Nanobody designs against a Crp family transcriptional regulator

This site poses a problem of mixed chemistry. Its helices and loops set aromatic and aliphatic side chains among glutamines, arginines and acidic residues, so a binder has to cover nonpolar surface without stranding polar groups that would otherwise bond to water. The target is a Crp family transcriptional regulator from Pseudomonadota, possibly just one domain of it. All structures and binding effects described here are computed, not measured, and rest on how a structure prediction model rates the interface.

Target sequence: MTSDPAWRHTLLQGHWFKHLPLSLQDSLPGLARLRELAPGQYLFQRGDAPCGLYAVLSGSMRVGAVSSEGKEALLTLVEAPHWFGEISLFDGQPRTHDAQAEGAVRLLWIPQAALLSLLAQQPEYWRDFALLMSQKLRWVFVALEQQSLLAAAPRVAHRLLQIAAGYGEMDGTRRVLQLSQEQLALMLSLSRQTTNQILKSLQQEGALRLGYGEIEILDLARLQALASPAGMATR

Starting nanobody (VHH): QVQLQESGGGLVQAGGSLRLSCAASGNTYSLNMMGWYRQAPGKEREFVAAIFWGGSAGYADSVKGRFTISRDNAKNTVYLQMNSLKPEDTAVYYCASVMFGYWGQGTQVTVSS

A model of the two together, with the target as the first chain:
Amino acid sequence: MTSDPAWRHTLLQGHWFKHLPLSLQDSLPGLARLRELAPGQYLFQRGDAPCGLYAVLSGSMRVGAVSSEGKEALLTLVEAPHWFGEISLFDGQPRTHDAQAEGAVRLLWIPQAALLSLLAQQPEYWRDFALLMSQKLRWVFVALEQQSLLAAAPRVAHRLLQIAAGYGEMDGTRRVLQLSQEQLALMLSLSRQTTNQILKSLQQEGALRLGYGEIEILDLARLQALASPAGMATR
Amino acid sequence: QVQLQESGGGLVQAGGSLRLSCAASGNTYSLNMMGWYRQAPGKEREFVAAIFWGGSAGYADSVKGRFTISRDNAKNTVYLQMNSLKPEDTAVYYCASVMFGYWGQGTQVTVSS
């Protein structure tokens, strides 16, 4: 099941997996099962019992929540080669958010019991999973800081650059982002109108090309200049 | 924790060249997008150039064609090669970890006419 060379190539594009001890790199795929999700299918919902750790092989997962009034909070879109689901591994508590397929998705799934058994035998590997969680926590802190310190346009530029670089997970950058304007607005807690105005202004300046469900970066420097950290906290 | 230290600034005549270095400590996430910014006396700090871990780079219009940003990921060092320098390039130059907002202490570049 996990002998497909394509999944290994995908996982090795990610810095977290690539820099694991070789023994752990070799062990994880042997514990994994392939999962395929149809568009809109839930992998898990907030409050579900822990079910394990996942890696995205293809497609995109929505991570978020819906309030009792039906409002959506979209925290992020998770794409290959990212891993997710590690919070419940550490604390054994129910899932914090929903994970739902955006379109068709292929995942590697490591069942919770199998992972805990590996970690019981090799407890030093807990540090590797802690690094996965700690890096995500650092991005959360950056996002909270920006919400307090930066205007909307710098926040849009910064998020587009983060997505293009896979939040630092990948060596290269993507020129075309599989991202709708509505999804970007939800992730930034901005109105659709404000987000669209900013994106259209950037397109008019030649920095972006806006398409259906896609945002293409045409002028990296304009986004980089707008995403300047000058307004963020300094030492 | 990210630490950034610039070097290579100094006094140079117009038309000359300098190479700035930024020694960084951190990981592939904190050092993924590195940038150079500058601040002239009485002016706001402005973007000069930035580079991603994989080498994709961007430049402000005022320096395009004259400055080149590069990086050596094995040494965690980012460079700014500044050619055809003009008096208007006089400023304190800062290295930054752009996505996380960490700054170096800066290095002075003075271009005399």
């Amino acid at each position: 099941m996990t002998s497909d060379p394509a999944w290994r190539h995908t996982l090795l594009q990610g810095h977290w997996f690539k820099h694991l001890p070789l023994s752990l790199q070799d062990s994880l795929p042997g514990l994994a099962r392939l999962r395929e999700l149809a568009p809109g299918q839930y992998l898990f919902q907030r409050g579900d019992a822990p079910c394990g750790l996942y890696a995205v092989l293809s497609g995109s997962m929505r991570v978020g929540a819906v309030s009792s009034e039906g409002k959506e909070a979209l925290l992020t879109l998770v794409e290959a080669p990212h891993w997710f689901g590690e919070i419940s591994l550490f604390d054994g508590q129910p899932r914090t958010h929903d994970a739902q397929a955006e379109g068709a998705v292929r995942l590697l799934w490591i069942p919770q019991a199998a992972l805990l058994s590996l970690l019981a035998q090799q407890p030093e590997y807990w540090r590797d999973f802690a690094l996965l969680m700690s890096q995500k926590l650092r991005w959360v802190f950056v996002a909270l800081e920006q919400q307090s310190l930066l205007a909307a346009a710098p926040r849009v530029a910064h998020r587009l650059l983060q997505i293009a670089a896979g939040y630092g997970e990948m060596d290269g950058t993507r020129r075309v982002l599989q991202l709708s304007q509505e999804q970007l607005a939800l992730m930034l807690s901005l109105s659709r109108q404000t987000t669209n105005q900013i994106l259209k202004s950037l397109q008019q300046e030649g920095a972006l090309r806006l398409g259906y469900g896609e945002i293409e970066i045409l002028d990296l420097a304009r986004l980089q200049a707008l995403a300047s950290p000058a307004g963020m906290a300094t030492r | 924790q990210v630490q950034l230290q610039e070097s290579g600034g100094g006094l140079v005549q117009a038309g000359g060249s300098l190479r700035l270095s930024c020694a960084a400590s951190g990981n592939t996430y904190s050092l993924n997008m590195m940038g150079w910014y500058r601040q002239a006396p009485g002016k706001e700090r402005e973007f000069v150039a930035a580079i991603f871990w994989g080498g994709s780079a961007g430049y402000a219009d005022s320096v395009k064609g004259r400055f080149t940003i590069s990086r050596d990921n094995a040494k965690n060092t980012v460079y700014l090669q500044m050619n055809s320098l003009k008096p208007e390039d006089t400023a304190v130059y800062y290295c930054a970890s752009v996505m996380f907002g960490y700054w170096g202490q800066g290095t002075q570049v003075t271009v005399s006419s």

Residues are numbered sequentially along each chain, not by an antibody scheme. Each design is made from the best one so far, the incumbent, and compared with it.

Design 1. Changing the binder's Tyr29 to Arg, in CDR1, brings a large predicted loss. The tyrosine lies against the target's Gln135, Gly168 and Glu169, and hydrogen bonds to Glu169 and the backbone of Trp16. Arginine might seem a natural partner for a glutamate, but the model cannot place this variant reliably, so there are no new contacts to read. The flat ring and its hydroxyl probably provide a fit that a flexible, charged chain cannot.

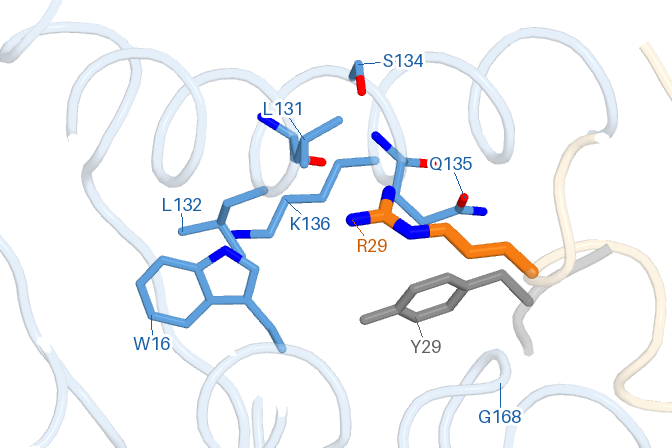
Tyr29 to Arg, overlaid on the earlier pose near the target's Trp16, Gln135 and Gly168, with the old side chain gray, the new one orange and target residues blue. Here and below, any dashes link polar atoms that lie close in one sampled model; the text follows the consensus of the predictions, so the two can differ.

Design 2. With Met33 changed to Phe in CDR1, the nanobody is predicted to bind far worse. The methionine rests on the target's Leu161 and Gln224, both in helices, and the variant has no dependable binding mode. Both side chains are hydrophobic, which suggests a problem of shape: methionine can bend to fit where a wide, rigid ring may not.

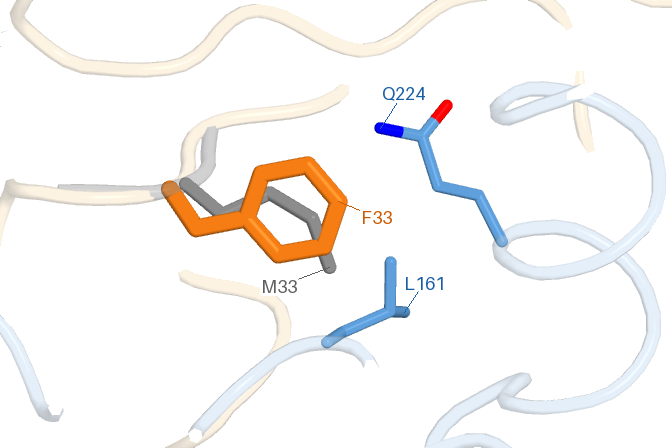
Met33 to Phe, with the target's Leu161 and Gln224.

Design 3. Tyr59 to Ala, in CDR2, is far superior by the score. The tyrosine only grazes the target's Ala221, and the alanine does the same, so direct contacts do not explain the gain. Removing the ring may let nearby binder residues settle differently, but that is conjecture. This design becomes the incumbent, and Ala59 is carried forward.

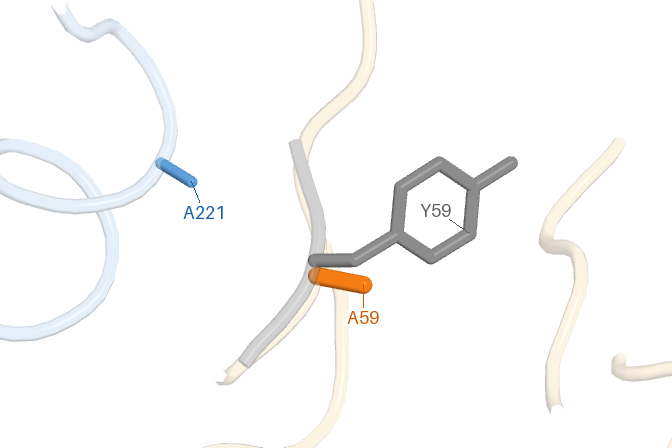
Tyr59 to Ala, with the target's Ala221.

Design 4. Met33 to Phe, now made alongside Ala59, is a large predicted loss. The incumbent's methionine still meets the target's Leu161 and Gln224, and the phenylalanine variant again cannot be docked with confidence. The same result in two backgrounds strengthens the inference that this spot has little room for a ring.

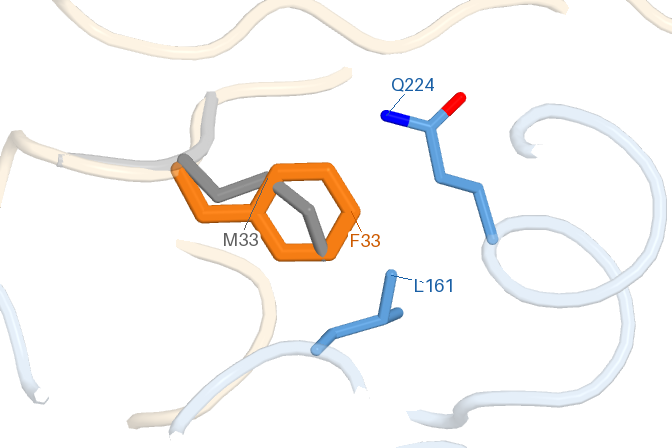
Met33 to Phe, overlaid on the earlier pose beside the target's Leu161 and Gln224.

Design 5. Changing Ala50 to Leu in CDR2 leaves the design far inferior by the score. The alanine's methyl group sits against the target's Gln224, which also touches the binder's Met33. With leucine the placement becomes uncertain. Three more carbons in a branched chain plausibly crowd a spot where the two proteins already lie close.

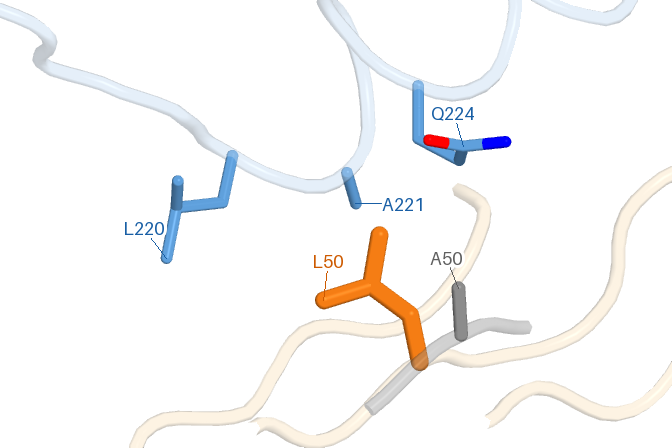
Ala50 to Leu, with the target's Leu220, Ala221 and Gln224.

Design 6. Gly101 to Gln, in CDR3, is predicted to bind much worse. The glycine brushes the target's loop at Pro229, Ala230 and Gly231. The glutamine reaches Met232, and the binder's Tyr37 gains a hydrogen bond to the target's Ser228. However, the binder's Tyr37 and Trp103 both come off Pro229, and the backbone of its Gly58 loses a hydrogen bond to Gln224. The added side chain appears to shift how the target's tail meets the framework, at a cost the new contacts do not repay.

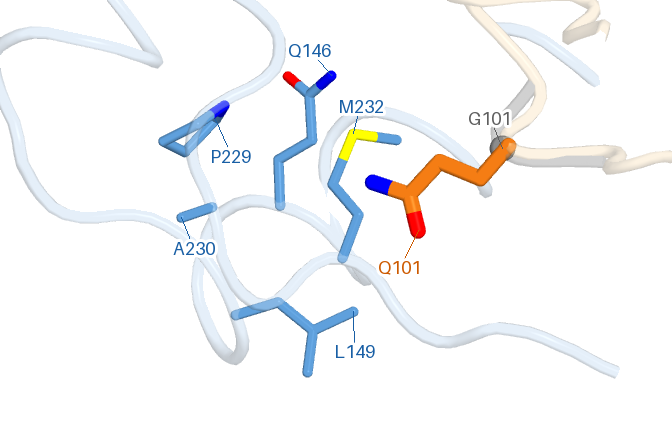
Gly101 to Gln, with the target's Gln146, Leu149, Pro229, Ala230 and Met232.

Design 7. A large predicted loss follows the change of Ala50 to Pro. The alanine's contact with the target's Gln224 gives way to a complex too uncertain to interpret. Proline is compact, but it removes a backbone NH and restricts the chain, which could distort the strand leading into CDR2. Taken with leucine, it suggests that this position needs both a small side chain and an ordinary backbone.

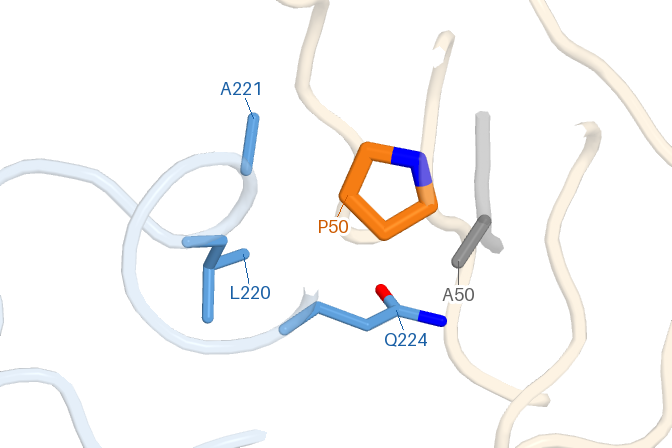
Ala50 to Pro, with the target's Leu220, Ala221 and Gln224.

Design 8. Tyr29 to Arg, this time with Ala59 present, is far inferior by the score. In the incumbent the tyrosine keeps its hydrogen bonds to the target's Glu169 and Trp16 backbone, along with its packing around Gln135 and Gly168. The arginine variant once more has no trustworthy pose. A possible charge pair with Glu169 seems a poor substitute for the ring in either background.

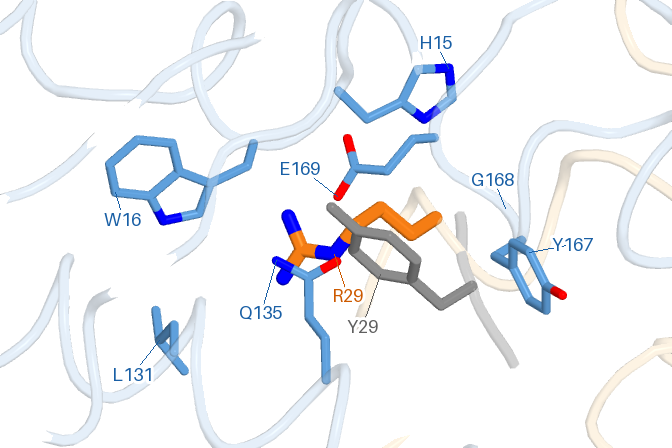
Tyr29 to Arg, with the target's His15, Trp16, Gln135, Gly168 and Glu169.

Design 9. Replacing Phe100 with Asn in CDR3 is predicted to weaken binding greatly. The phenylalanine covers Arg138, Trp139 and Val142 on one target helix, where an indole, a branched aliphatic group and the arginine's long stem offer a good bed for a ring. The model finds no convincing arrangement for the variant. A short, polar amide likely leaves much of that patch uncovered.

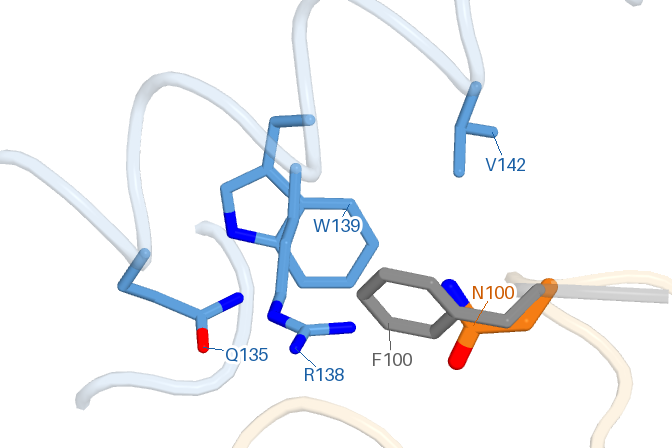
Phe100 to Asn, with the target's Gln135, Arg138, Trp139 and Val142.

Design 10. Asn32 to Leu, in CDR1, gives a predicted gain. The asparagine packs only against the target's Gly168, whereas leucine keeps that contact and adds Trp139, Ala165 and Tyr167. Two hydrogen bonds also appear, from the binder's Thr28 to the backbone of the target's Gly168, and from the backbone of the binder's Met99 to the target's Gln146. These surroundings are largely nonpolar, so leucine probably fills them better than an amide of similar size and helps seat the neighboring loops. The new incumbent carries both Leu32 and Ala59.

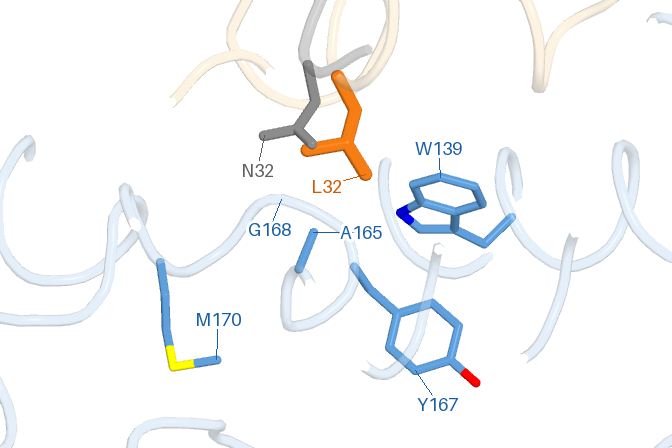
Asn32 to Leu, with the target's Trp139, Ala165, Tyr167, Gly168 and Met170.

Design 11. When Ser56 in CDR2 is changed to Val, the design is predicted to bind worse. The serine hydrogen bonds to the target's Thr173. Valine has no hydroxyl and makes only glancing contact with Thr173 and Leu220, while the salt bridge between the binder's Asp61 and the target's Arg222 also disappears. Added hydrophobicity seems to buy little here when it costs a polar bond.

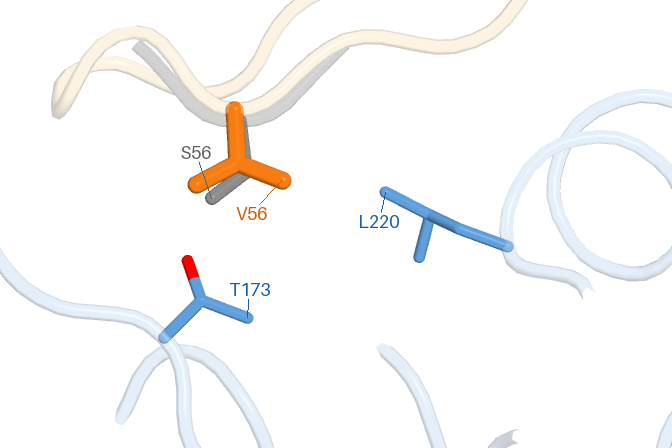
Ser56 to Val, with the target's Thr173 and Leu220.

Design 12. Tyr29 to Phe is inferior by the score. In this incumbent the tyrosine touches the target's His15, Gln135, Gly168 and Glu169, with a hydrogen bond to the last. Phenylalanine retains the first three contacts but loses Glu169 entirely, and the binder's Thr28 no longer bonds to the Gly168 backbone. The two residues differ only by the hydroxyl, so that group evidently contributes. The loss is milder than with arginine in earlier backgrounds, which suggests the ring has value of its own.

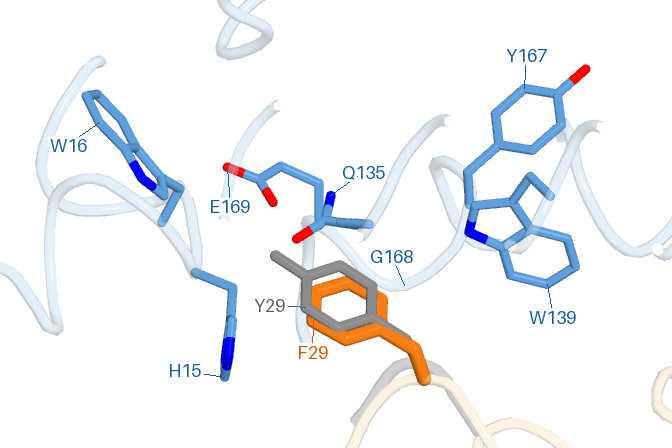
Tyr29 to Phe, with the target's His15, Trp16, Gln135, Gly168 and Glu169.

Design 13. Shortening Val98 to Ala in CDR3 produces a large predicted loss. The valine presses on the target's Pro229, and without its two methyl groups the nanobody's position is no longer well defined. One contact is a thin explanation for so large an effect, and the valine may also support the shape of the loop that presents Met99 and Phe100.

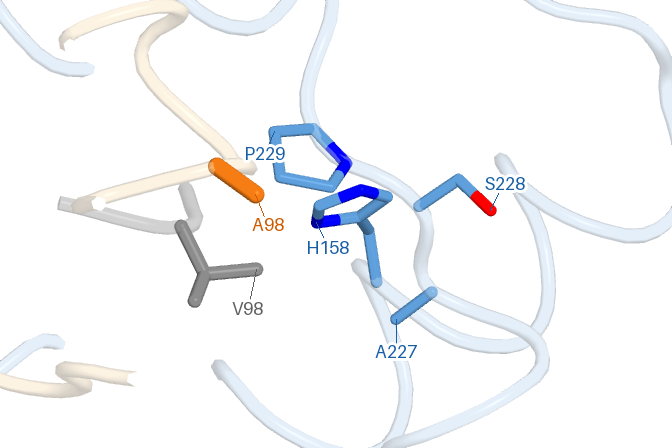
Val98 to Ala, overlaid on the earlier pose near the target's His158, Ala227, Ser228 and Pro229.

Design 14. Phe52 to Leu, in CDR2, is predicted to bind far worse. The ring spans the target's Leu161, Ala165, Thr173 and Leu220, but leucine reaches only the last two. The binder's Asp61 also loses its salt bridge to Arg222, and its Met99 backbone loses the bond to Gln146. Hydrophobicity alone appears insufficient, since the smaller side chain leaves part of this patch bare and may loosen the fit further away.

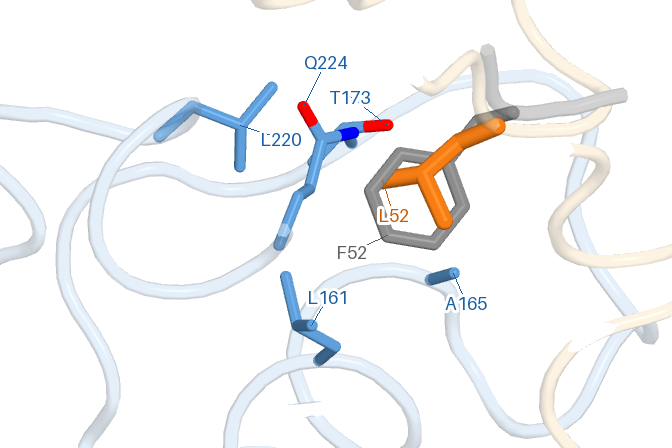
Phe52 to Leu, with the target's Leu161, Ala165, Thr173, Leu220 and Gln224.

The best overall is design 10, which combines Tyr59 to Ala with Asn32 to Leu. It is predicted to bind far better than the starting nanobody, and its interface is modelled with confidence.

Final sequence: QVQLQESGGGLVQAGGSLRLSCAASGNTYSLLMMGWYRQAPGKEREFVAAIFWGGSAGAADSVKGRFTISRDNAKNTVYLQMNSLKPEDTAVYYCASVMFGYWGQGTQVTVSS

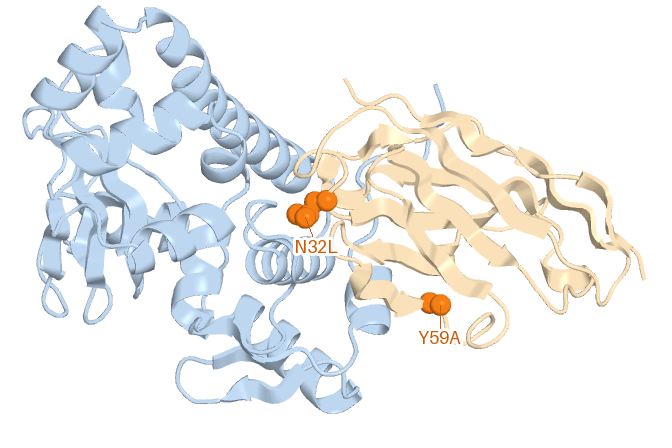
The whole final complex, with the target pale blue, the binder pale orange and the side chains that differ from the start as orange spheres.

For this target, the predictions favor nonpolar side chains closely matched to the space available. On the binder, that means aromatic rings at 52, over the target's Leu161, Ala165 and Leu220, and at 100, over Trp139 and Val142. It also means leucine at 32 beside Trp139 and Tyr167, flexible methionine at 33 against Leu161 and Gln224, and valine at 98 against Pro229. Hydroxyls are favored where they have partners, as with the binder's Tyr29 at Glu169 and its Ser56 at Thr173. Small residues are preferred at 50, 59 and 101, although the reason at 59 is unclear. The changes to avoid, on these predictions, are arginine or a bare phenyl ring at 29, a ring at 33, leucine or proline at 50, valine at 56, glutamine at 101, and smaller side chains at 52, 98 or 100.